# Editing a minibinder against a DUF5673 domain-containing protein

The target was a DUF5673 domain-containing protein from Eubacteriales.

Target sequence: MNPRIKRIFNGIIAILTVGMILKVSYELKWIDIFLGILKIETKDKSVQKISFKTLSFVSKADHEIDFLIEMKSMGWHFLKHYGRGMIFEKEGYEILISKRTYFNKYAFYEVTTKEIFDVI

Starting binder: DIIIKIIIHIIIILILLYALYQVNQDLQEIEEEDDEEFYYYMSEYLRRRRGGKHLSREEVRSYRRRRYERIRRDIIILIIMQIIQIILILN

The two are predicted to dock like this:
Amino acid sequence: MNPRIKRIFNGIIAILTVGMILKVSYELKWIDIFLGILKIETKDKSVQKISFKTLSFVSKADHEIDFLIEMKSMGWHFLKHYGRGMIFEKEGYEILISKRTYFNKYAFYEVTTKEIFDVI
Amino acid sequence: DIIIKIIIHIIIILILLYALYQVNQDLQEIEEEDDEEFYYYMSEYLRRRRGGKHLSREEVRSYRRRRYERIRRDIIILIIMQIIQIILILN
């Protein structure tokens, strides 16, 4: 294969690979989790809001109370635990927020019902 | 250097295999979720936002499943692309 054509082909594949890796990382919430961990370690806060457009948070795994306080400051009142979920209420609206632990150290909280919207 | 390029591609494959493991865990959780109140809240939230269509348990599960199946497909494509690139480097 012509060395110049091989270089161009490899460059195109590299760009596509990077783009797809970024897409997958975004969809798996790896970018959000990484930013949340970085904010926790640099800004000395136990709960950090992460996301450009969704209601998502990261805390240390044993700091759920701080997450509840943060939600209350935004007007969301905690109703109950429900399996892996947490139900919050604001002005008659109820939402289900899922908690998932990463690296046995950080908890990620996001609106579970919004996950369905991303598909639809 | 050829050796460094191959090592980088192998590292990317290992990361993608972890991503694949995570997606398969998420799919298993979707299939194993049988909490009736969970499906009620999901269906009720969608009804309020979408203007009145009640979704069945399987419809809710199907919508959740499609997202992760799409991500899994993309991960598999990425792994295949890395293997092809390794073969091209060796030949």

All structures and binding outcomes described here were computed, not measured.

## Tyr45→Arg + Asp74→Asn + Ile75→Thr

In the starting binder, the first parent, Tyr45 lay against target Thr113 and Phe117, Asp74 paired with target Lys23, and Ile75 touched target Val24. The predicted outcome for binding was a decline.

Arg45 gained a salt bridge to target Glu94, but Asn74 lost the Lys23 pairing and Thr75 only grazed Val24. The losses along the target's helix may have outweighed the gain.

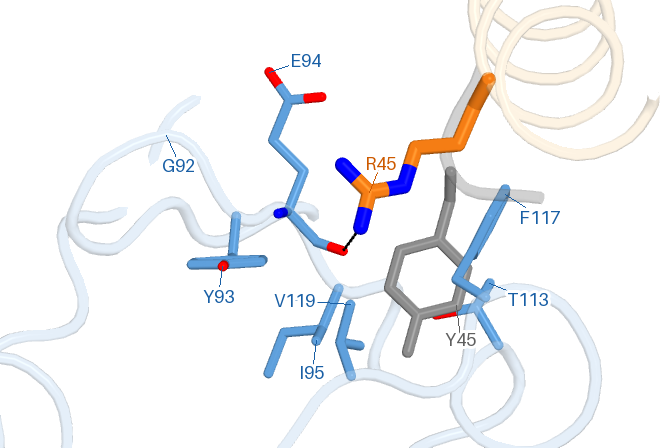
Tyr45→Arg near target Glu94, Thr113 and Phe117, with the old side chain gray, the new one orange and target residues blue. Dashes in these pictures mark polar contacts in a single prediction; the text goes by what most predictions agree on, which may be fewer bonds.

## Glu37→Ile + Tyr41→Asn + Gln85→Ile

Binder Glu37 engaged target Lys80 and Tyr82, Tyr41 covered target Ile87 and Glu94, and Gln85 met target Ile13. In this variant, the modelled interaction was preserved.

The pose shifted, the isoleucines kept the Tyr82 and Ile13 contacts, and Asn41 hydrogen-bonded to target Thr112, perhaps offsetting the lost bonds. The parent was retained.

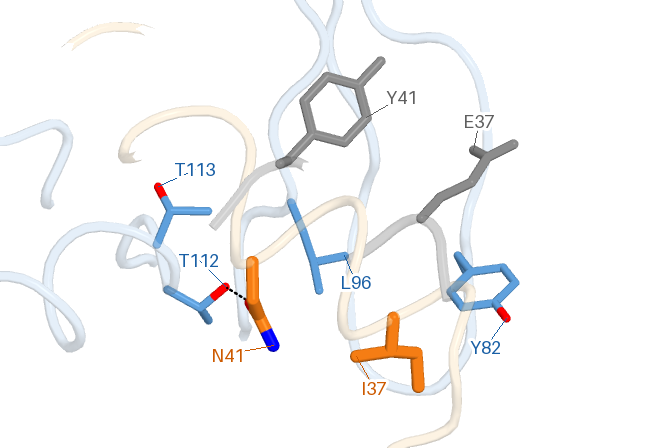
Tyr41→Asn + Glu37→Ile near target Tyr82 and Thr112, with the old binder overlaid on the new pose.

## Glu29→Asn

Binder Glu29 formed salt bridges with target Arg84 and Arg100. With asparagine there, predicted binding held steady.

Asn29 lost both bridges but still leaned on Arg84, suggesting that the charge added little. The edit was not kept.

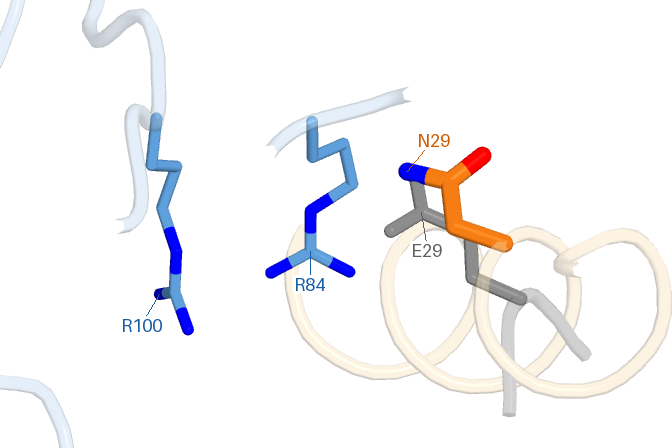
Glu29→Asn beside target Arg84 and Arg100.

## Glu37→Ile + Gln82→Lys

Binder Glu37 bonded to target Lys80 and Tyr82, while binder Gln82 brushed target Thr17. Once edited, the binder was expected to grip about as tightly as the parent, which stayed.

In a shifted pose, Ile37 rested on Tyr82 and Lys82 on Thr17. Glu37's polar bonds again looked replaceable.

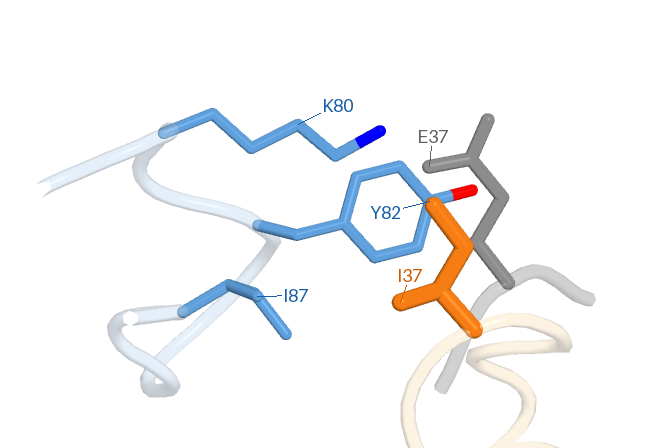
Glu37→Ile near target Lys80, Tyr82 and Ile87.

## Tyr41→Pro + Met42→Ser

In the binder's second helix, Tyr41 touched target Ile87 and Glu94, and Met42 sat among target Leu96, Thr112, Thr113 and Ile116. The computed outcome was essentially no change, and the parent stood.

Pro41 reached Ile116, while Ser42 had no stable partner. Proline usually strains a helix, but the accompanying shift in pose may have compensated.

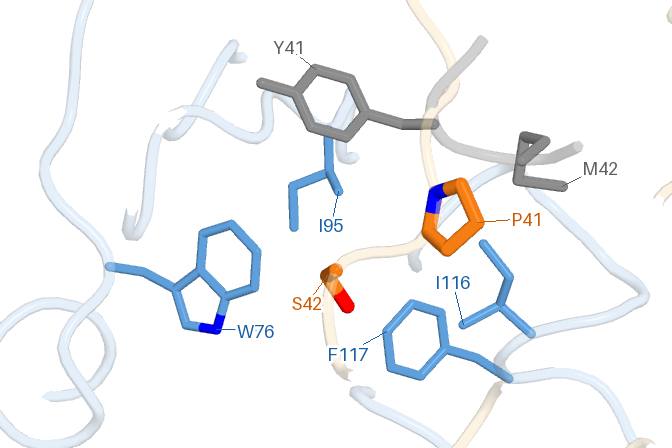
Tyr41→Pro + Met42→Ser near target Ile116 and Phe117, with the old binder overlaid on the new pose.

## Tyr41→Phe + Arg49→Val

Binder Tyr41 lay on target Ile87 and Glu94, and loop residue Arg49 on target Phe117. This variant preserved the predicted interaction and was not adopted.

Phe41 contacted target Ile87 and Leu96, and Val49 disengaged. Neither the tyrosine hydroxyl nor the arginine seemed essential.

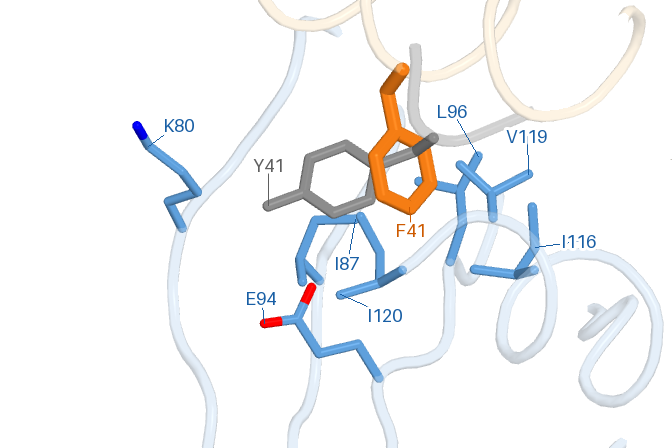
Tyr41→Phe among target Ile87, Glu94 and Leu96.

## Tyr45→Asn + Arg48→His

Binder Tyr45 contacted target Thr113 and Phe117, and Arg48 skimmed target Tyr93. Predicted binding improved, making this variant the parent.

Asn45 kept only Thr113, and His48 made no lasting contact. These contacts did not explain the gain.

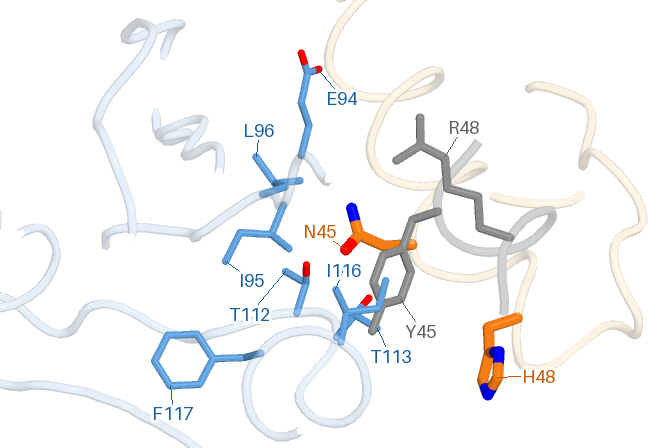
Tyr45→Asn + Arg48→His near target Thr113 and Phe117.

## Gln22→Asp + Arg49→Tyr + Asp74→Glu

Binder Gln22 hydrogen-bonded to target Trp30, while Arg49 and Asp74 paired with target Glu115 and Lys23, respectively. The edited binder was predicted to hold about as tightly as the parent, which remained.

Asp22 added a salt bridge to target Arg100, Tyr49 let go, and Glu74 kept Lys23 but approached the target's like-charged Glu27. Gains and losses plausibly cancelled.

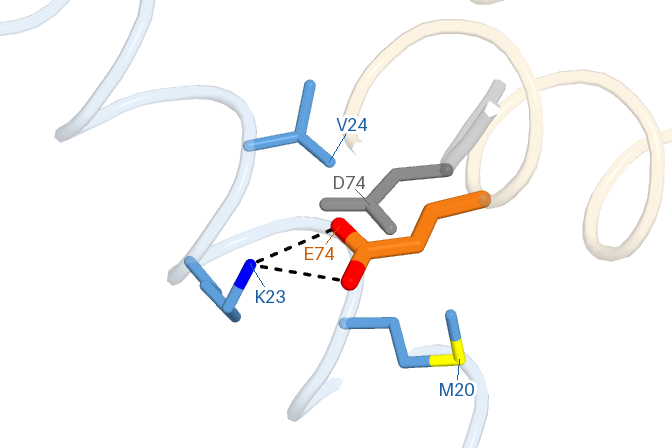
Asp74→Glu beside target Met20, Lys23 and Val24.

## Ile71→Leu

Ile71, in the binder's third helix, rested against target Glu27 and Leu28. The predicted result was no appreciable change in binding.

Leu71 kept both and added target Val24, while binder Ile77 lost target Met20. Either hydrophobic shape apparently fitted, and isoleucine stayed.

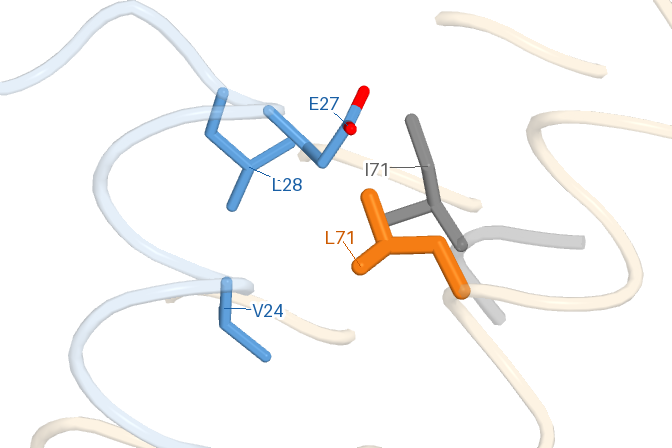
Ile71→Leu against target Val24, Glu27 and Leu28.

## Gln22→Asn + Asp35→Ser + Leu78→Gln

Binder Gln22 bonded to target Trp30, Asp35 touched target Tyr82, and Leu78 covered target Thr17, Met20, Ile21 and Val24. In this variant, the modelled interaction was weakened.

Ser35 kept Tyr82, but the shorter Asn22 lost its hydrogen bond. Gln78 bonded to Thr17 while giving up Ile21 and Val24. An amide probably suited that greasy patch poorly, though its effect was not isolated.

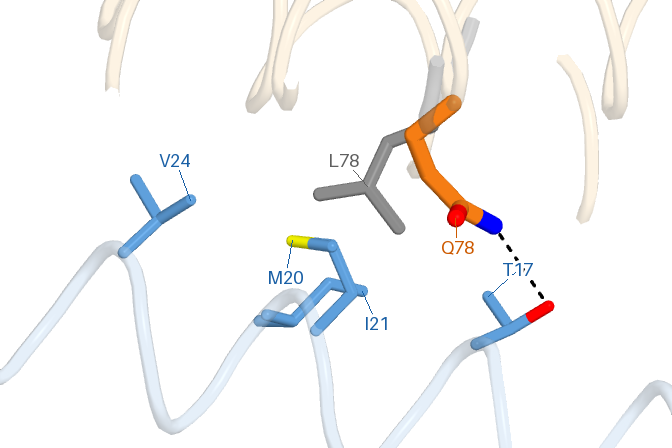
Leu78→Gln against target Thr17, Met20, Ile21 and Val24.

## Asp26→Arg

Asp26, in the binder's first helix, formed a salt bridge with target Arg100. With the charge reversed, predicted binding improved, and the edit was carried forward.

Arg26 lay against Arg100 despite their like charges. Arginines can stack their flat guanidinium groups, so packing may have been worth more than the ion pair.

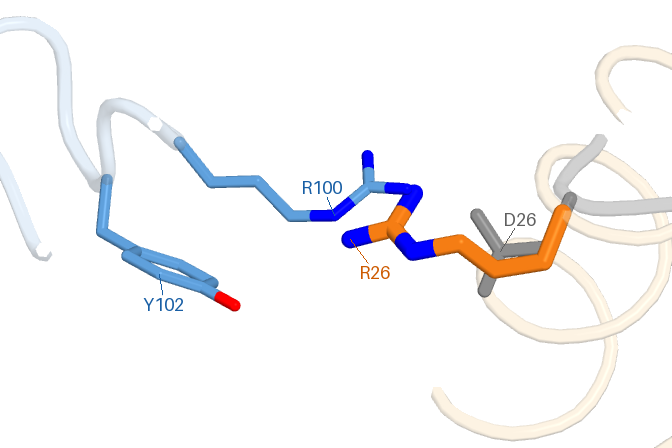
Asp26→Arg beside target Arg100 and Tyr102.

## Asp35→Phe + Leu78→Ile + Met81→Phe

Binder Asp35 hydrogen-bonded to target Tyr82, Leu78 covered target Thr17, Met20 and Ile21, and Met81 only skimmed that helix. Once edited, the binder was expected to grip more tightly than the parent, and replaced it.

The pose shifted, with Phe35 on target Arg84, Ile78 on target Leu16, Thr17 and Met20, and Phe81 on target Ile13. Fuller nonpolar packing was a likely reason, although no single edit could be credited.

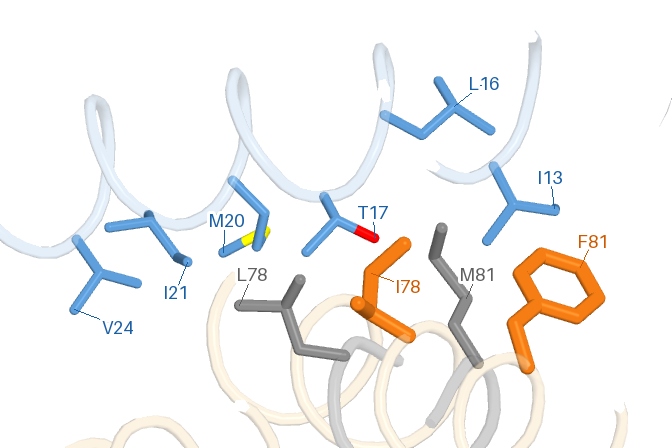
Leu78→Ile + Met81→Phe along target Ile13, Leu16, Thr17 and Met20.

## Tyr41→Pro + Met42→Ser + Arg57→Lys

Binder Tyr41 now touched target Leu96, while Met42 and Arg57 had no stable target partners. The predicted outcome was a steep decline.

The binder repositioned, with Pro41 on target Phe117, Ser42 grazing target Gly92 and Glu94, and Lys57 still unengaged. The proline and serine, tolerated earlier, may have been incompatible with this parent's pose.

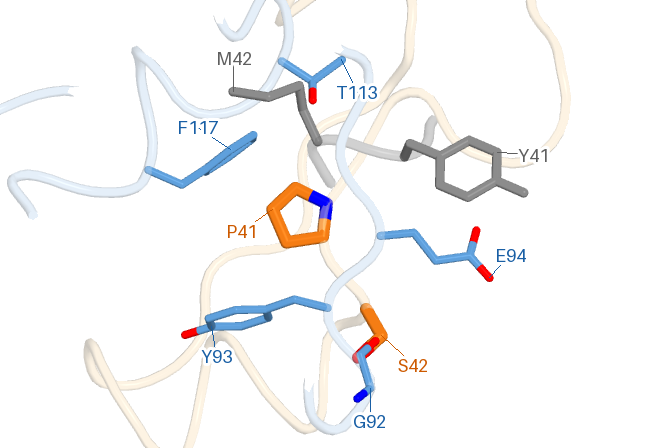
Tyr41→Pro + Met42→Ser near target Gly92, Glu94 and Phe117, with the old binder overlaid on the new pose.

## Ile15→Val + Glu29→Trp + Glu37→Ala

Binder Ile15 met target Trp30, Glu29 engaged target Arg84 and Arg100, and Glu37 brushed target Tyr82. This variant's computed interaction was weaker.

Val15, Trp29 and Ala37 contacted Trp30, Arg84 and Tyr82, respectively. The Arg100 salt bridge vanished, but Asn29 had shed it harmlessly, so tryptophan's bulk or the other edits may have been responsible.

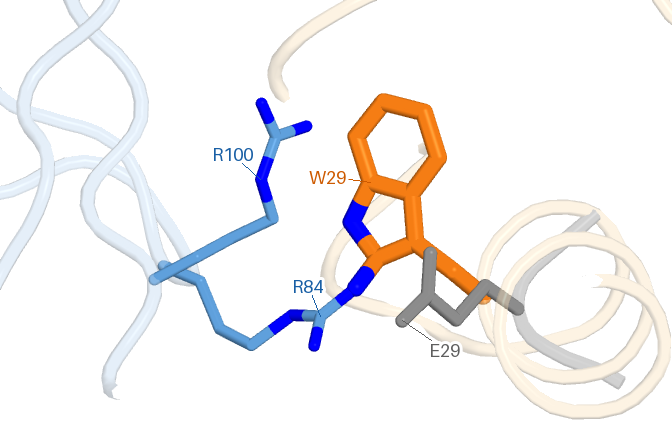
Glu29→Trp beside target Arg84 and Arg100.

## Glu36→Val + Asn45→Glu + Arg57→Lys

Binder Glu36 and Arg57 made no consistent target contact, and Asn45 scarcely reached target Thr112. Predicted binding improved, and all three edits were kept.

Val36 settled on target Leu96, Glu45 was free, and Lys57 grazed target Tyr82. Nearby, binder Glu32 gained a salt bridge to target Arg84. Valine's hydrophobic contact was a plausible contributor, though untested alone.

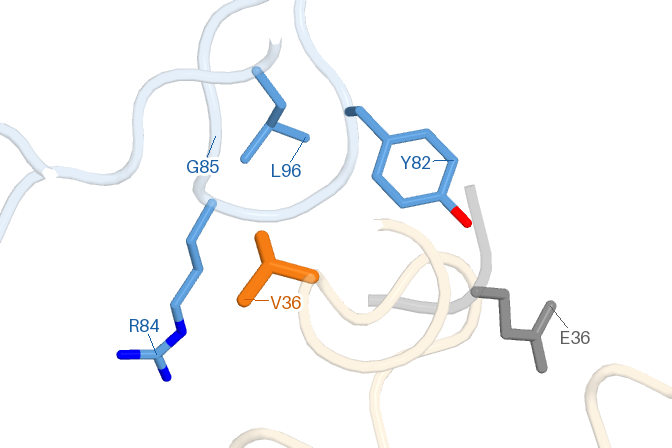
Glu36→Val near target Tyr82, Arg84 and Leu96, with the old binder overlaid on the new pose.

## Met42→Ser

Binder Met42 had no persistent contact with the target. With serine there, the binder was predicted to grip far more loosely than the parent.

Ser42 brushed target Glu94, Ile95 and Thr113, and the pose shifted, pulling binder Val36 off target Leu96. Methionine may have supported the second helix's placement indirectly. This edit alone could also account for the earlier steep decline.

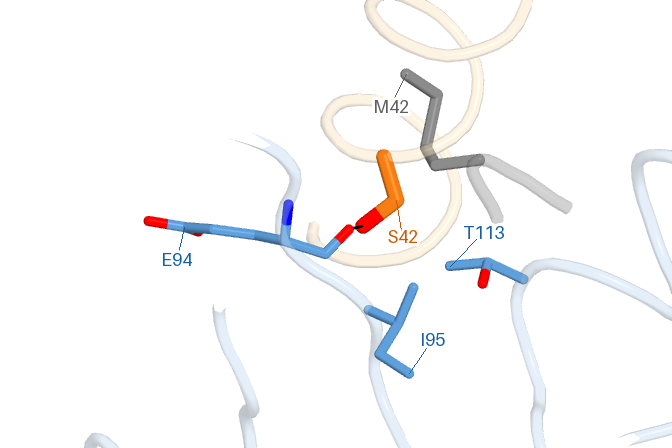
Met42→Ser near target Glu94, Ile95 and Thr113, with the old binder overlaid on the new pose.

## The final design and what the predictions favored

The best design carried Asp26→Arg + Asp35→Phe + Glu36→Val + Tyr45→Glu + Arg48→His + Arg57→Lys + Leu78→Ile + Met81→Phe. It was predicted to bind far better than the start, with a confidently modelled interface.

Final binder: DIIIKIIIHIIIILILLYALYQVNQRLQEIEEEDFVEFYYYMSEELRHRRGGKHLSKEEVRSYRRRRYERIRRDIIIIIIFQIIQIILILN

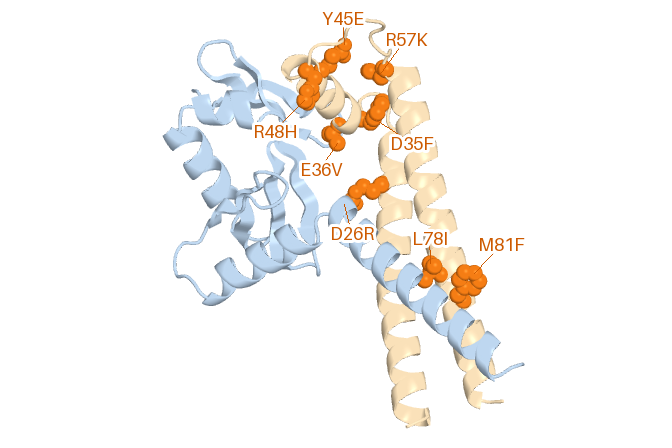
The final complex, with the target pale blue, the binder pale orange and side chains differing from the start as orange spheres.

The predictions favored a largely hydrophobic face along the target helix from Phe9 to Val24, supplied by binder Ile75, Ile78, Phe81, Ile84 and Leu88, with isoleucine or leucine at nearby position 71. Binder Ile15, Tyr18 and Ala19 surrounded target Trp30, and Gln22 added a hydrogen bond.

Across the target's strands and loops, the models favored binder Arg26 against target Arg100, and apparently a nonpolar residue at binder position 36, which joined Tyr39 on target Leu96. Binder Glu29 and Glu32 paired with target Arg84, although several salt bridges proved dispensable.

The predictions argued against serine in place of binder Met42 in the final pose, even though the methionine made no stable target contact. Less certainly, because the edits came in groups, they disfavored polar side chains at binder positions 75 and 78 and tryptophan at 29.